The target is a bacterial GIY-YIG domain-containing protein.

Target sequence: MEQSPLRLIKRCAEYIPIEDINTIRIGLRGIYVLYDDNEVVYVGMTTGGRGGIRARLKRHRAKKADLWTHCSIFEVWDNIRDEEIVELEGLFRHIYRHDSVANKLNAQRGFKLMKSVTNSDIADW

Starting binder sequence: SRKIILKRLKRAIGELIDEYKKEKDKEKKEELLKKIEEKISEMKFGEILAIIDRLFDFWQKIKKR

Computed backbone of the complex, before any changes:
Amino acid sequence: MEQSPLRLIKRCAEYIPIEDINTIRIGLRGIYVLYDDNEVVYVGMTTGGRGGIRARLKRHRAKKADLWTHCSIFEVWDNIRDEEIVELEGLFRHIYRHDSVANKLNAQRGFKLMKSVTNSDIADW
Amino acid sequence: SRKIILKRLKRAIGELIDEYKKEKDKEKKEELLKKIEEKISEMKFGEILAIIDRLFDFWQKIKKR
């Protein structure tokens, strides 16, 4: 079975409705992004303990459900260290710092629902 | 096609990062950093994900400044 060519990201799932977060597998390690419609409003991370990404999303839904409508998740490989996940969160926060400007121009609001990253998509890079 | 466009984008970002690492002149390094930031701000999320490994390595280096 071929390994994903990405070193950091094992799988991702994008634009999951807030009502569907129970479909996310428990214990995932990585990064998550919260959206208010097409605008990124929060970037977070977890190292996988106590239910991982799903548990984090459920807490955010319980406390702040009116602030976001969708989420994306980015599972890292098991060999990625916790401190690397923290650094990756920082990179995601840096990348998304301009998202509100892009939303005015509609350039990034047009996230077509990206399917999970596949080996064929990655291999072309 | 999308495949060719994405390959060119990955190459362009990689070349700018490599040039930044080699440059000794402080002002030229800052110009290169601005170009890299501009290219990142133009990228869609799927394009960023495709080069995320290289961006992560570069990100770790620029944080130490």

All structures and binding outcomes here are computed, and none has been measured.

## Mutant 1: E42Q

Binder residue E42, in helix 2, has no steady contact with the target. Is E42Q predicted to bind more tightly than the starting design?

Prediction: Yes, more tightly, making it the incumbent. The binder shifts on the target, but Q42 finds no lasting partner either. Losing a negative charge may matter, though the contacts do not explain the gain.

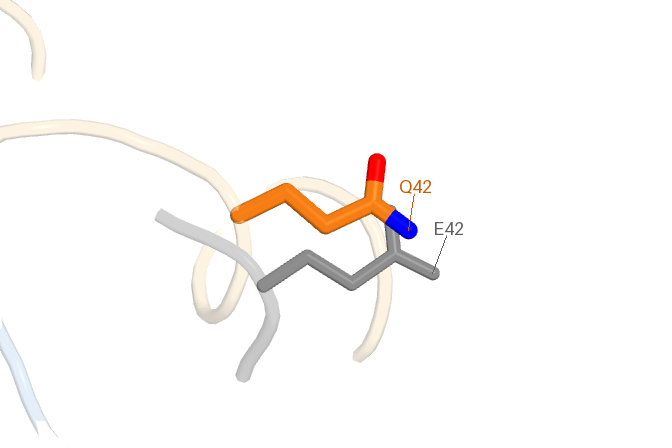
E42Q, with no target residue near enough to draw; close-ups show old side chains in gray, new ones in orange and target residues in blue. These views use one predicted model apiece and draw its polar contacts as dashes; the text goes by what most predictions agree on, which may be fewer bonds.

## Mutant 2: E37N, K61E

E37, in helix 2, grazes target H94, while K61, in helix 3, makes no steady contact. Are E37N and K61E an improvement or a regression in modelled binding?

Prediction: An improvement, and both carry forward. In a shifted pose, N37 hydrogen-bonds to target H94 and packs against H98; E61 stays unengaged. A short amide plausibly suits these histidines, but neither substitution is tested alone.

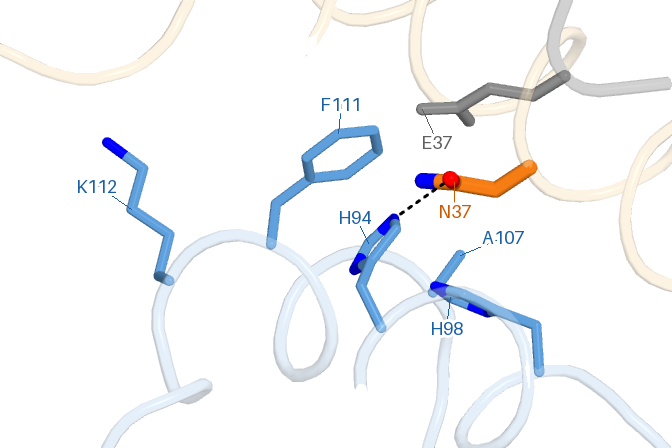
E37N with target H94 and H98.

## Mutant 3: L49R

L49, in helix 3, rests against target I9, C12 and F74. What is the call on L49R: keep, cut or indifferent?

Prediction: Cut; computed binding worsens. The pose moves, and R49 retains C12 and forms a salt bridge with target E14, but loses I9 and F74. The ion pair probably fails to repay the lost hydrophobic packing.

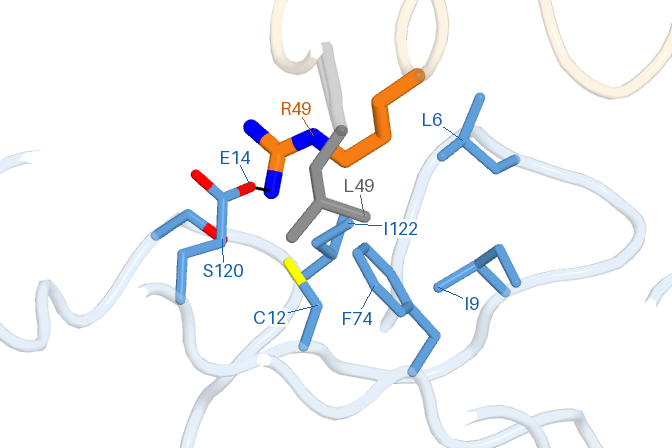
L49R with target I9, C12, E14 and F74.

## Mutant 4: N37L, I40M

In helix 2, N37 hydrogen-bonds to target H94 and touches H98, and I40 packs against target I95. Are N37L and I40M likely to strengthen binding?

Prediction: No, they probably weaken it, so the incumbent stays. The binder repositions, with M40 still on I95 and L37 against H94. Leucine's side chain cannot hydrogen-bond, and the H98 contact also disappears. That may explain the decline, though the two effects are not separated.

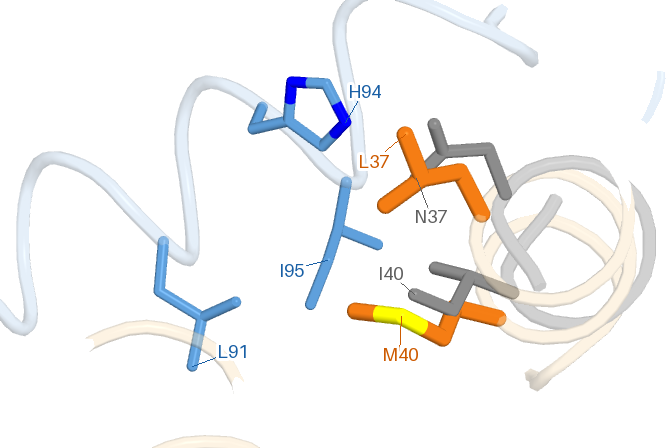
N37L and I40M with target L91, H94 and I95, the old binder overlaid on the new pose.

## Mutant 5: K7R, F45M

K7, in helix 1, has no stable partner, while F45, in helix 3, sits against target F74, F92 and Y96. What do K7R and F45M do to predicted affinity?

Prediction: They raise it, and both are kept. The pose changes, leaving M45 on Y96 and R7 of the binder without a partner. Flexible methionine might let the helix settle better, but the contacts offer no clear reason for the gain.

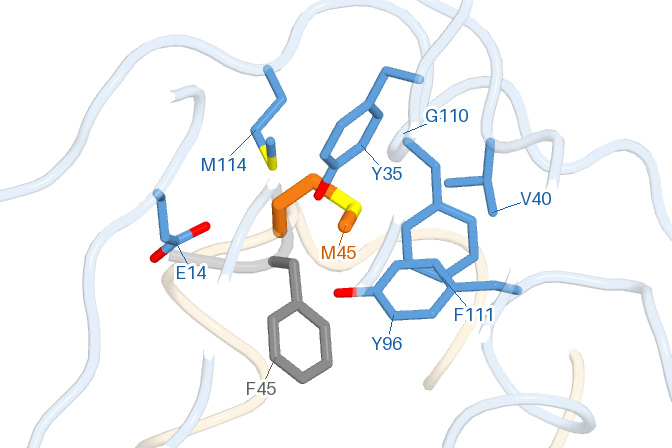
F45M with target residues including E14 and Y96.

## Mutant 6: K44Q, A50E

Neither K44, in the loop before helix 3, nor A50, within that helix, steadily touches the target. Is the mutant with K44Q and A50E expected to bind more tightly than the incumbent?

Prediction: Yes, more tightly, and it takes over. Q44 packs against target V101, while E50 forms no lasting contact. A neutral side chain may sit more easily beside valine, although either substitution could be responsible.

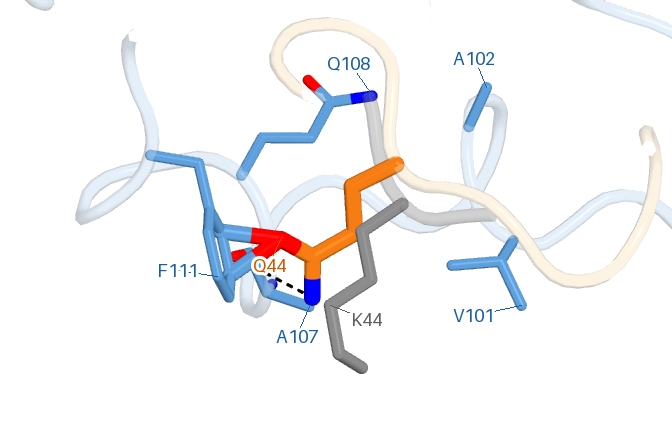
K44Q with target V101, A102 and Q108, the old binder overlaid on the new pose.

## Mutant 7: R2F

R2, in helix 1, forms a salt bridge with target D121 in the starting design but has no steady contact in the incumbent. Is R2F an improvement or a regression in modelled binding?

Prediction: A large regression, so it is dropped. The pose shifts and F2 gains no partner. An exposed aromatic ring may be unfavorable, but the contacts do not account for the loss.

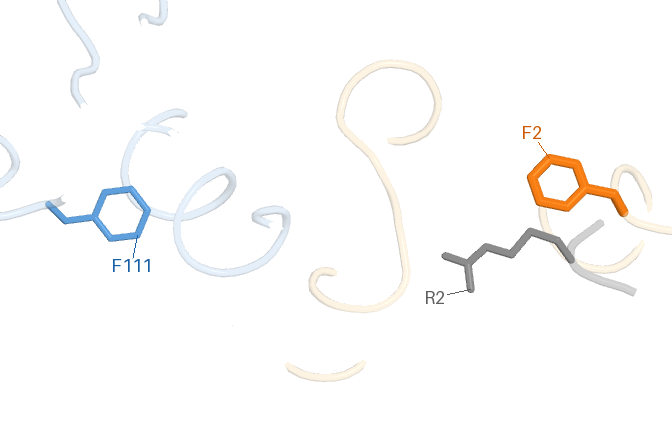
R2F with target F111.

## Mutant 8: E50Q, L55E, F56L, D57P

In helix 3, E50 is unengaged and L55 brushes target L91. F56 packs against target L8, E84, E87, L88 and L91, and D57 forms a salt bridge with target R7. Keep, cut or indifferent for E50Q, L55E, F56L and D57P?

Prediction: Cut; computed binding worsens sharply. No reliable pose emerges, so new contacts cannot be read. Shrinking F56 could leave a gap, and proline both removes the charge facing R7 and tends to break helices. Blame cannot be assigned individually.

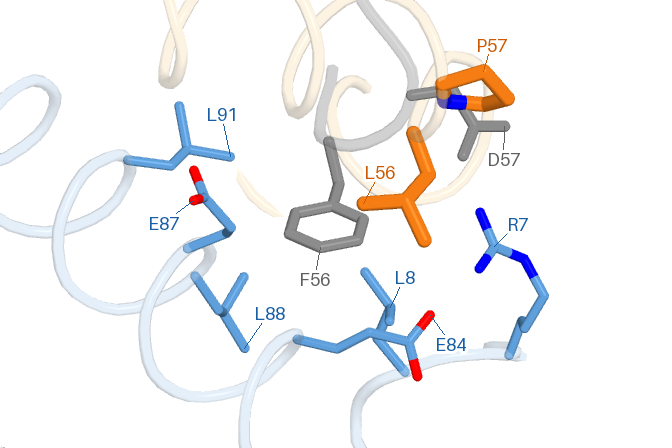
F56L and D57P overlaid on the incumbent's pose, with target R7, L8, E84, E87, L88 and L91.

## Mutant 9: Q44R, E47L, D53I, W59Y

Loop residue Q44 touches target V101. In helix 3, E47 has no steady partner, and D53 lies against target L6 and R7, hydrogen-bonding to the backbone of R7 and L8. W59 hydrogen-bonds to the target's E87 backbone and packs on G90, L91 and H94. Are Q44R, E47L, D53I and W59Y likely to strengthen binding?

Prediction: No, they probably weaken it greatly, and none is kept. The binder cannot be placed with confidence. Isoleucine lacks aspartate's hydrogen-bond acceptors and tyrosine cannot reproduce tryptophan's shape, both plausible contributors.

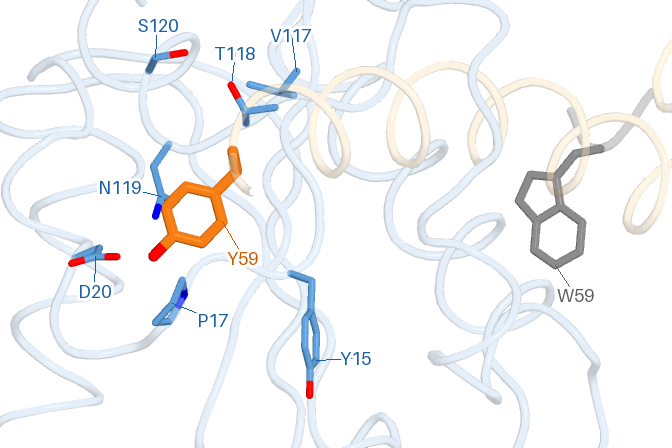
W59Y overlaid on the incumbent's pose, with target residues including Y15, P17 and V117.

## Mutant 10: M45W, E47K, L49K, D53S

In the incumbent's helix 3, M45 nestles among target F74, F92, I95 and Y96, and L49 touches F74. E47 is unengaged, while D53 holds the backbone of target R7 and L8. What do M45W, E47K, L49K and D53S do to predicted affinity?

Prediction: They reduce it severely, and the incumbent stands. The pose is uncertain. Tryptophan may crowd the hydrophobic patch, lysine brings charge to it, and serine may be too short to replace D53.

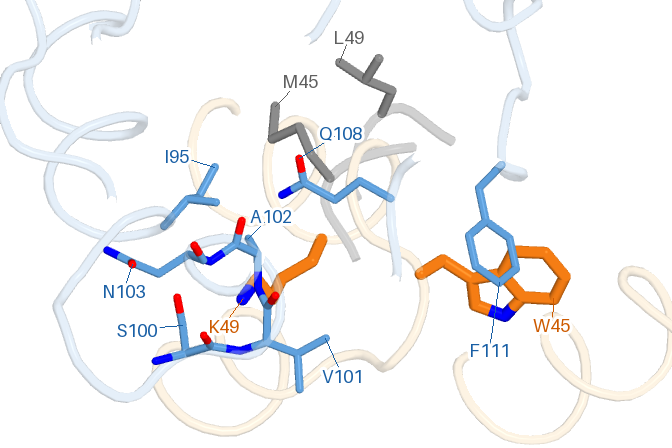
M45W and L49K overlaid on the incumbent's pose, with target residues including I95, V101 and F111.

## Mutant 11: E47Q

E47, in helix 3, makes no persistent contact with the target. Is E47Q predicted to bind more tightly than the incumbent?

Prediction: No, far less tightly, so E47 stays. Q47 makes no steady contact either, leaving the result unexplained at the interface. The negative charge may support the binder's fold or act at a distance. Its loss could also have hurt mutants 9 and 10.

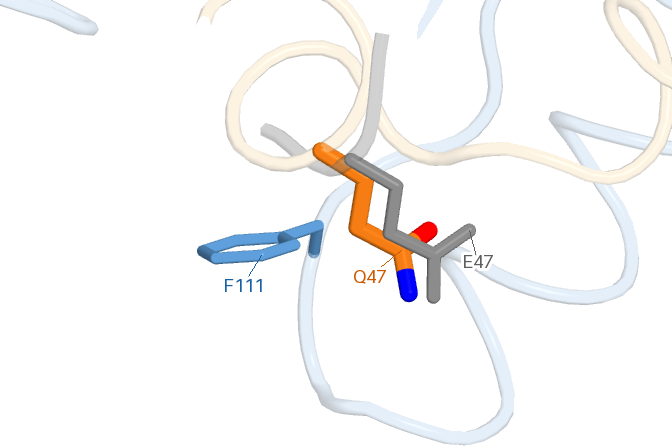
E47Q with target F111.

## Mutant 12: E47L, K63L

E47 has no regular partner, and K63, late in helix 3, only skims target E87. Are E47L and K63L an improvement or a regression in modelled binding?

Prediction: A large regression, and both are discarded. No dependable pose is found. Given mutant 11, losing E47 may be sufficient, so the effect of K63L remains unknown.

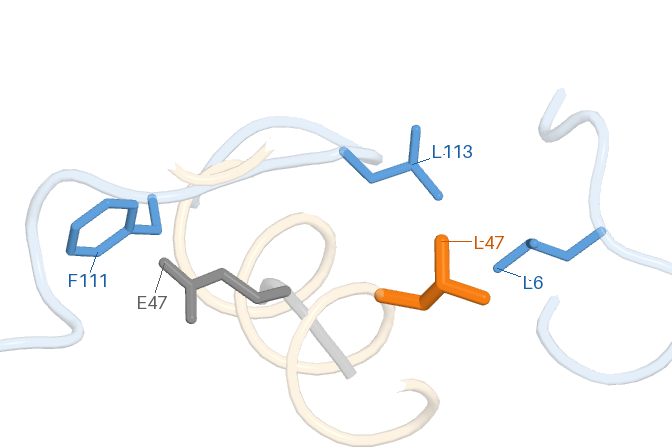
E47L overlaid on the incumbent's pose, with target L6, F111 and L113.

## Mutant 13: Q44R, L55K

Q44, in the loop, rests on target V101, and L55, in helix 3, lightly touches target L91. Keep, cut or indifferent for Q44R and L55K?

Prediction: Cut; computed binding falls steeply, with no trustworthy pose. Both substitutions introduce positive charge near hydrophobic target residues, and L55K might also disturb the binder's own packing. Either could be the cause.

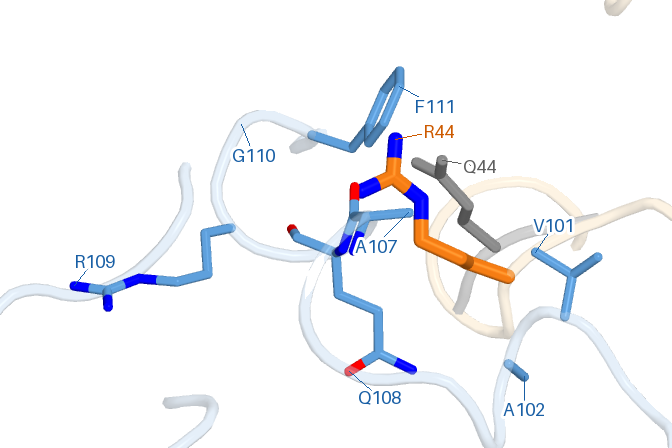
Q44R overlaid on the incumbent's pose, with target residues including V101, Q108 and R109.

## Mutant 14: I5Y, K21F, I40M, F58L

I5 and K21 lie in helix 1, I40 in helix 2 and F58 in helix 3. None steadily contacts the target in the incumbent. Are I5Y, K21F, I40M and F58L likely to strengthen binding?

Prediction: Yes, likely, and all four carry forward. M40 packs against target W125 and L58 grazes it, while Y5 and F21 stay unengaged. Elsewhere, binder I52 gains packing on target L91, and binder Q60 hydrogen-bonds to target E87. Better accommodation of W125 may help. However, I40M also appears in mutant 4, which fares worse, so any benefit may depend on its surroundings.

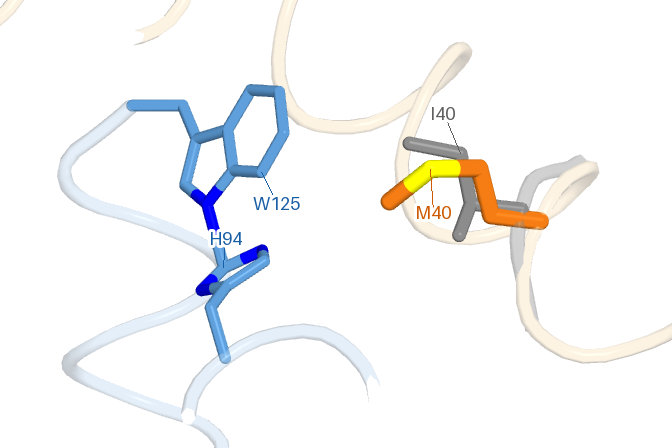
I40M with target H94 and W125, the old binder overlaid on the new pose.

## Mutant 15: M40S, I48V, L49F, E50R

M40, in helix 2, packs against target W125. In helix 3, I48 meets target I95, L49 meets F74 and E50 brushes L6. What do M40S, I48V, L49F and E50R do to predicted affinity?

Prediction: They reduce it greatly and are rejected. The placement is too uncertain to give contacts. Serine and valine offer less packing surface, phenylalanine may be too bulky, and arginine reverses a charge, but their effects cannot be disentangled.

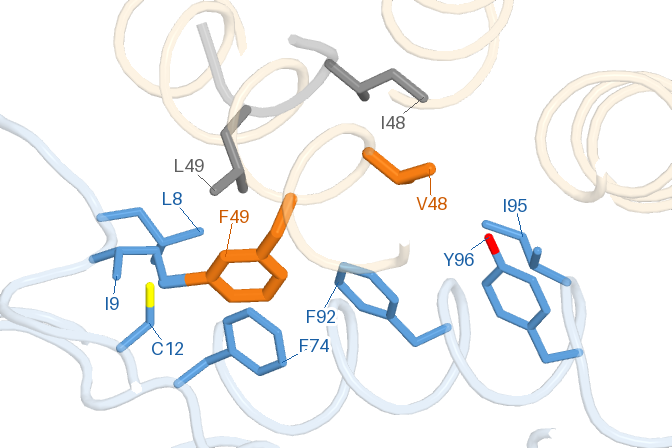
L49F and I48V with target I9, C12, F74, F92 and I95.

## Mutant 16: E30M, I36T, E50V, I62L

E30 and I36, in helix 2, lightly touch target W125. In helix 3, I62 packs against W125 and E50 skims target L6. Is the mutant with E30M, I36T, E50V and I62L expected to bind more tightly than the incumbent?

Prediction: No, far less tightly, so the incumbent remains. No convincing pose results. The surface around W125 may be disrupted, or the loss of E50 may matter, as it could in mutants 8 and 15.

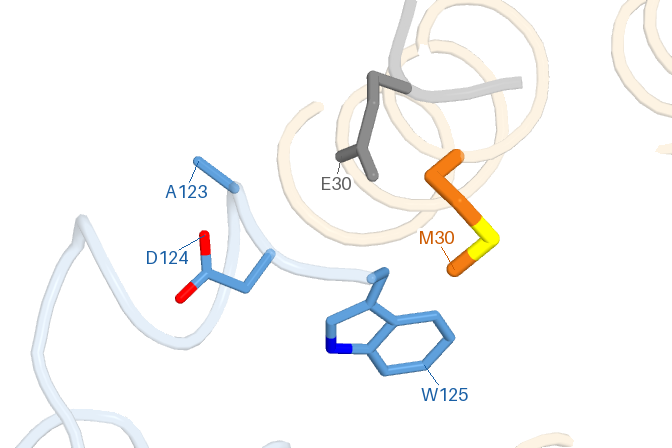
E30M overlaid on the incumbent's pose, with target A123, D124 and W125.

## What the predictions favor

The best design is mutant 14, with a confidently modelled interface and much better predicted binding than the start. It carries I5Y, K7R, K21F, E37N, I40M, E42Q, K44Q, F45M, A50E, F58L and K61E.

Final binder sequence: SRKIYLRRLKRAIGELIDEYFKEKDKEKKEELLKKINEKMSQMQMGEILEIIDRLFDLWQEIKKR

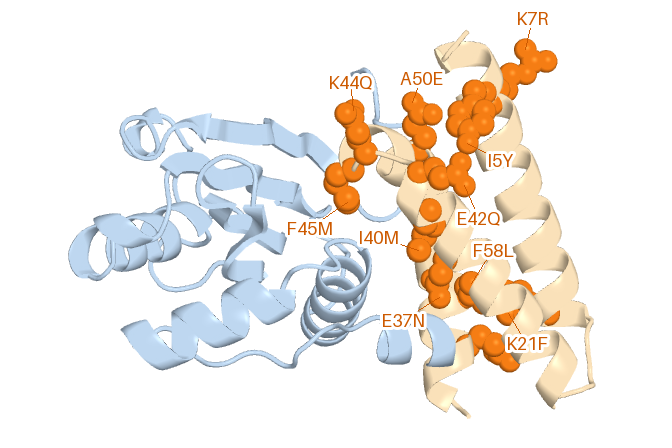
The final complex, with the target pale blue, the binder pale orange and side chains that differ from the start as orange spheres.

Helix 3 carries most of the interface. The predictions favor medium-sized hydrophobic side chains at binder M45, I48, L49 and I52, covering target F74, L91, F92, I95 and Y96. They retain large aromatics at binder F56, against target L8, L88 and L91, and W59, against G90, L91 and H94. Binder L33, N37, M40, W59 and I62 gather around target W125.

The favored polar contacts pair binder D53 with the backbone of target R7 and L8, D57 with R7's side chain, N37 with H94, and Q60 with E87. Most of these preferences rest on modelled contacts and grouped substitutions.

Single substitutions argue against arginine at binder position 49, phenylalanine at 2 and neutralizing E47, even though the last two positions lack steady contacts. Grouped results more tentatively discourage proline in helix 3, charge at 55, arginine at 44, replacing E50 or D53, and shrinking F56 or W59.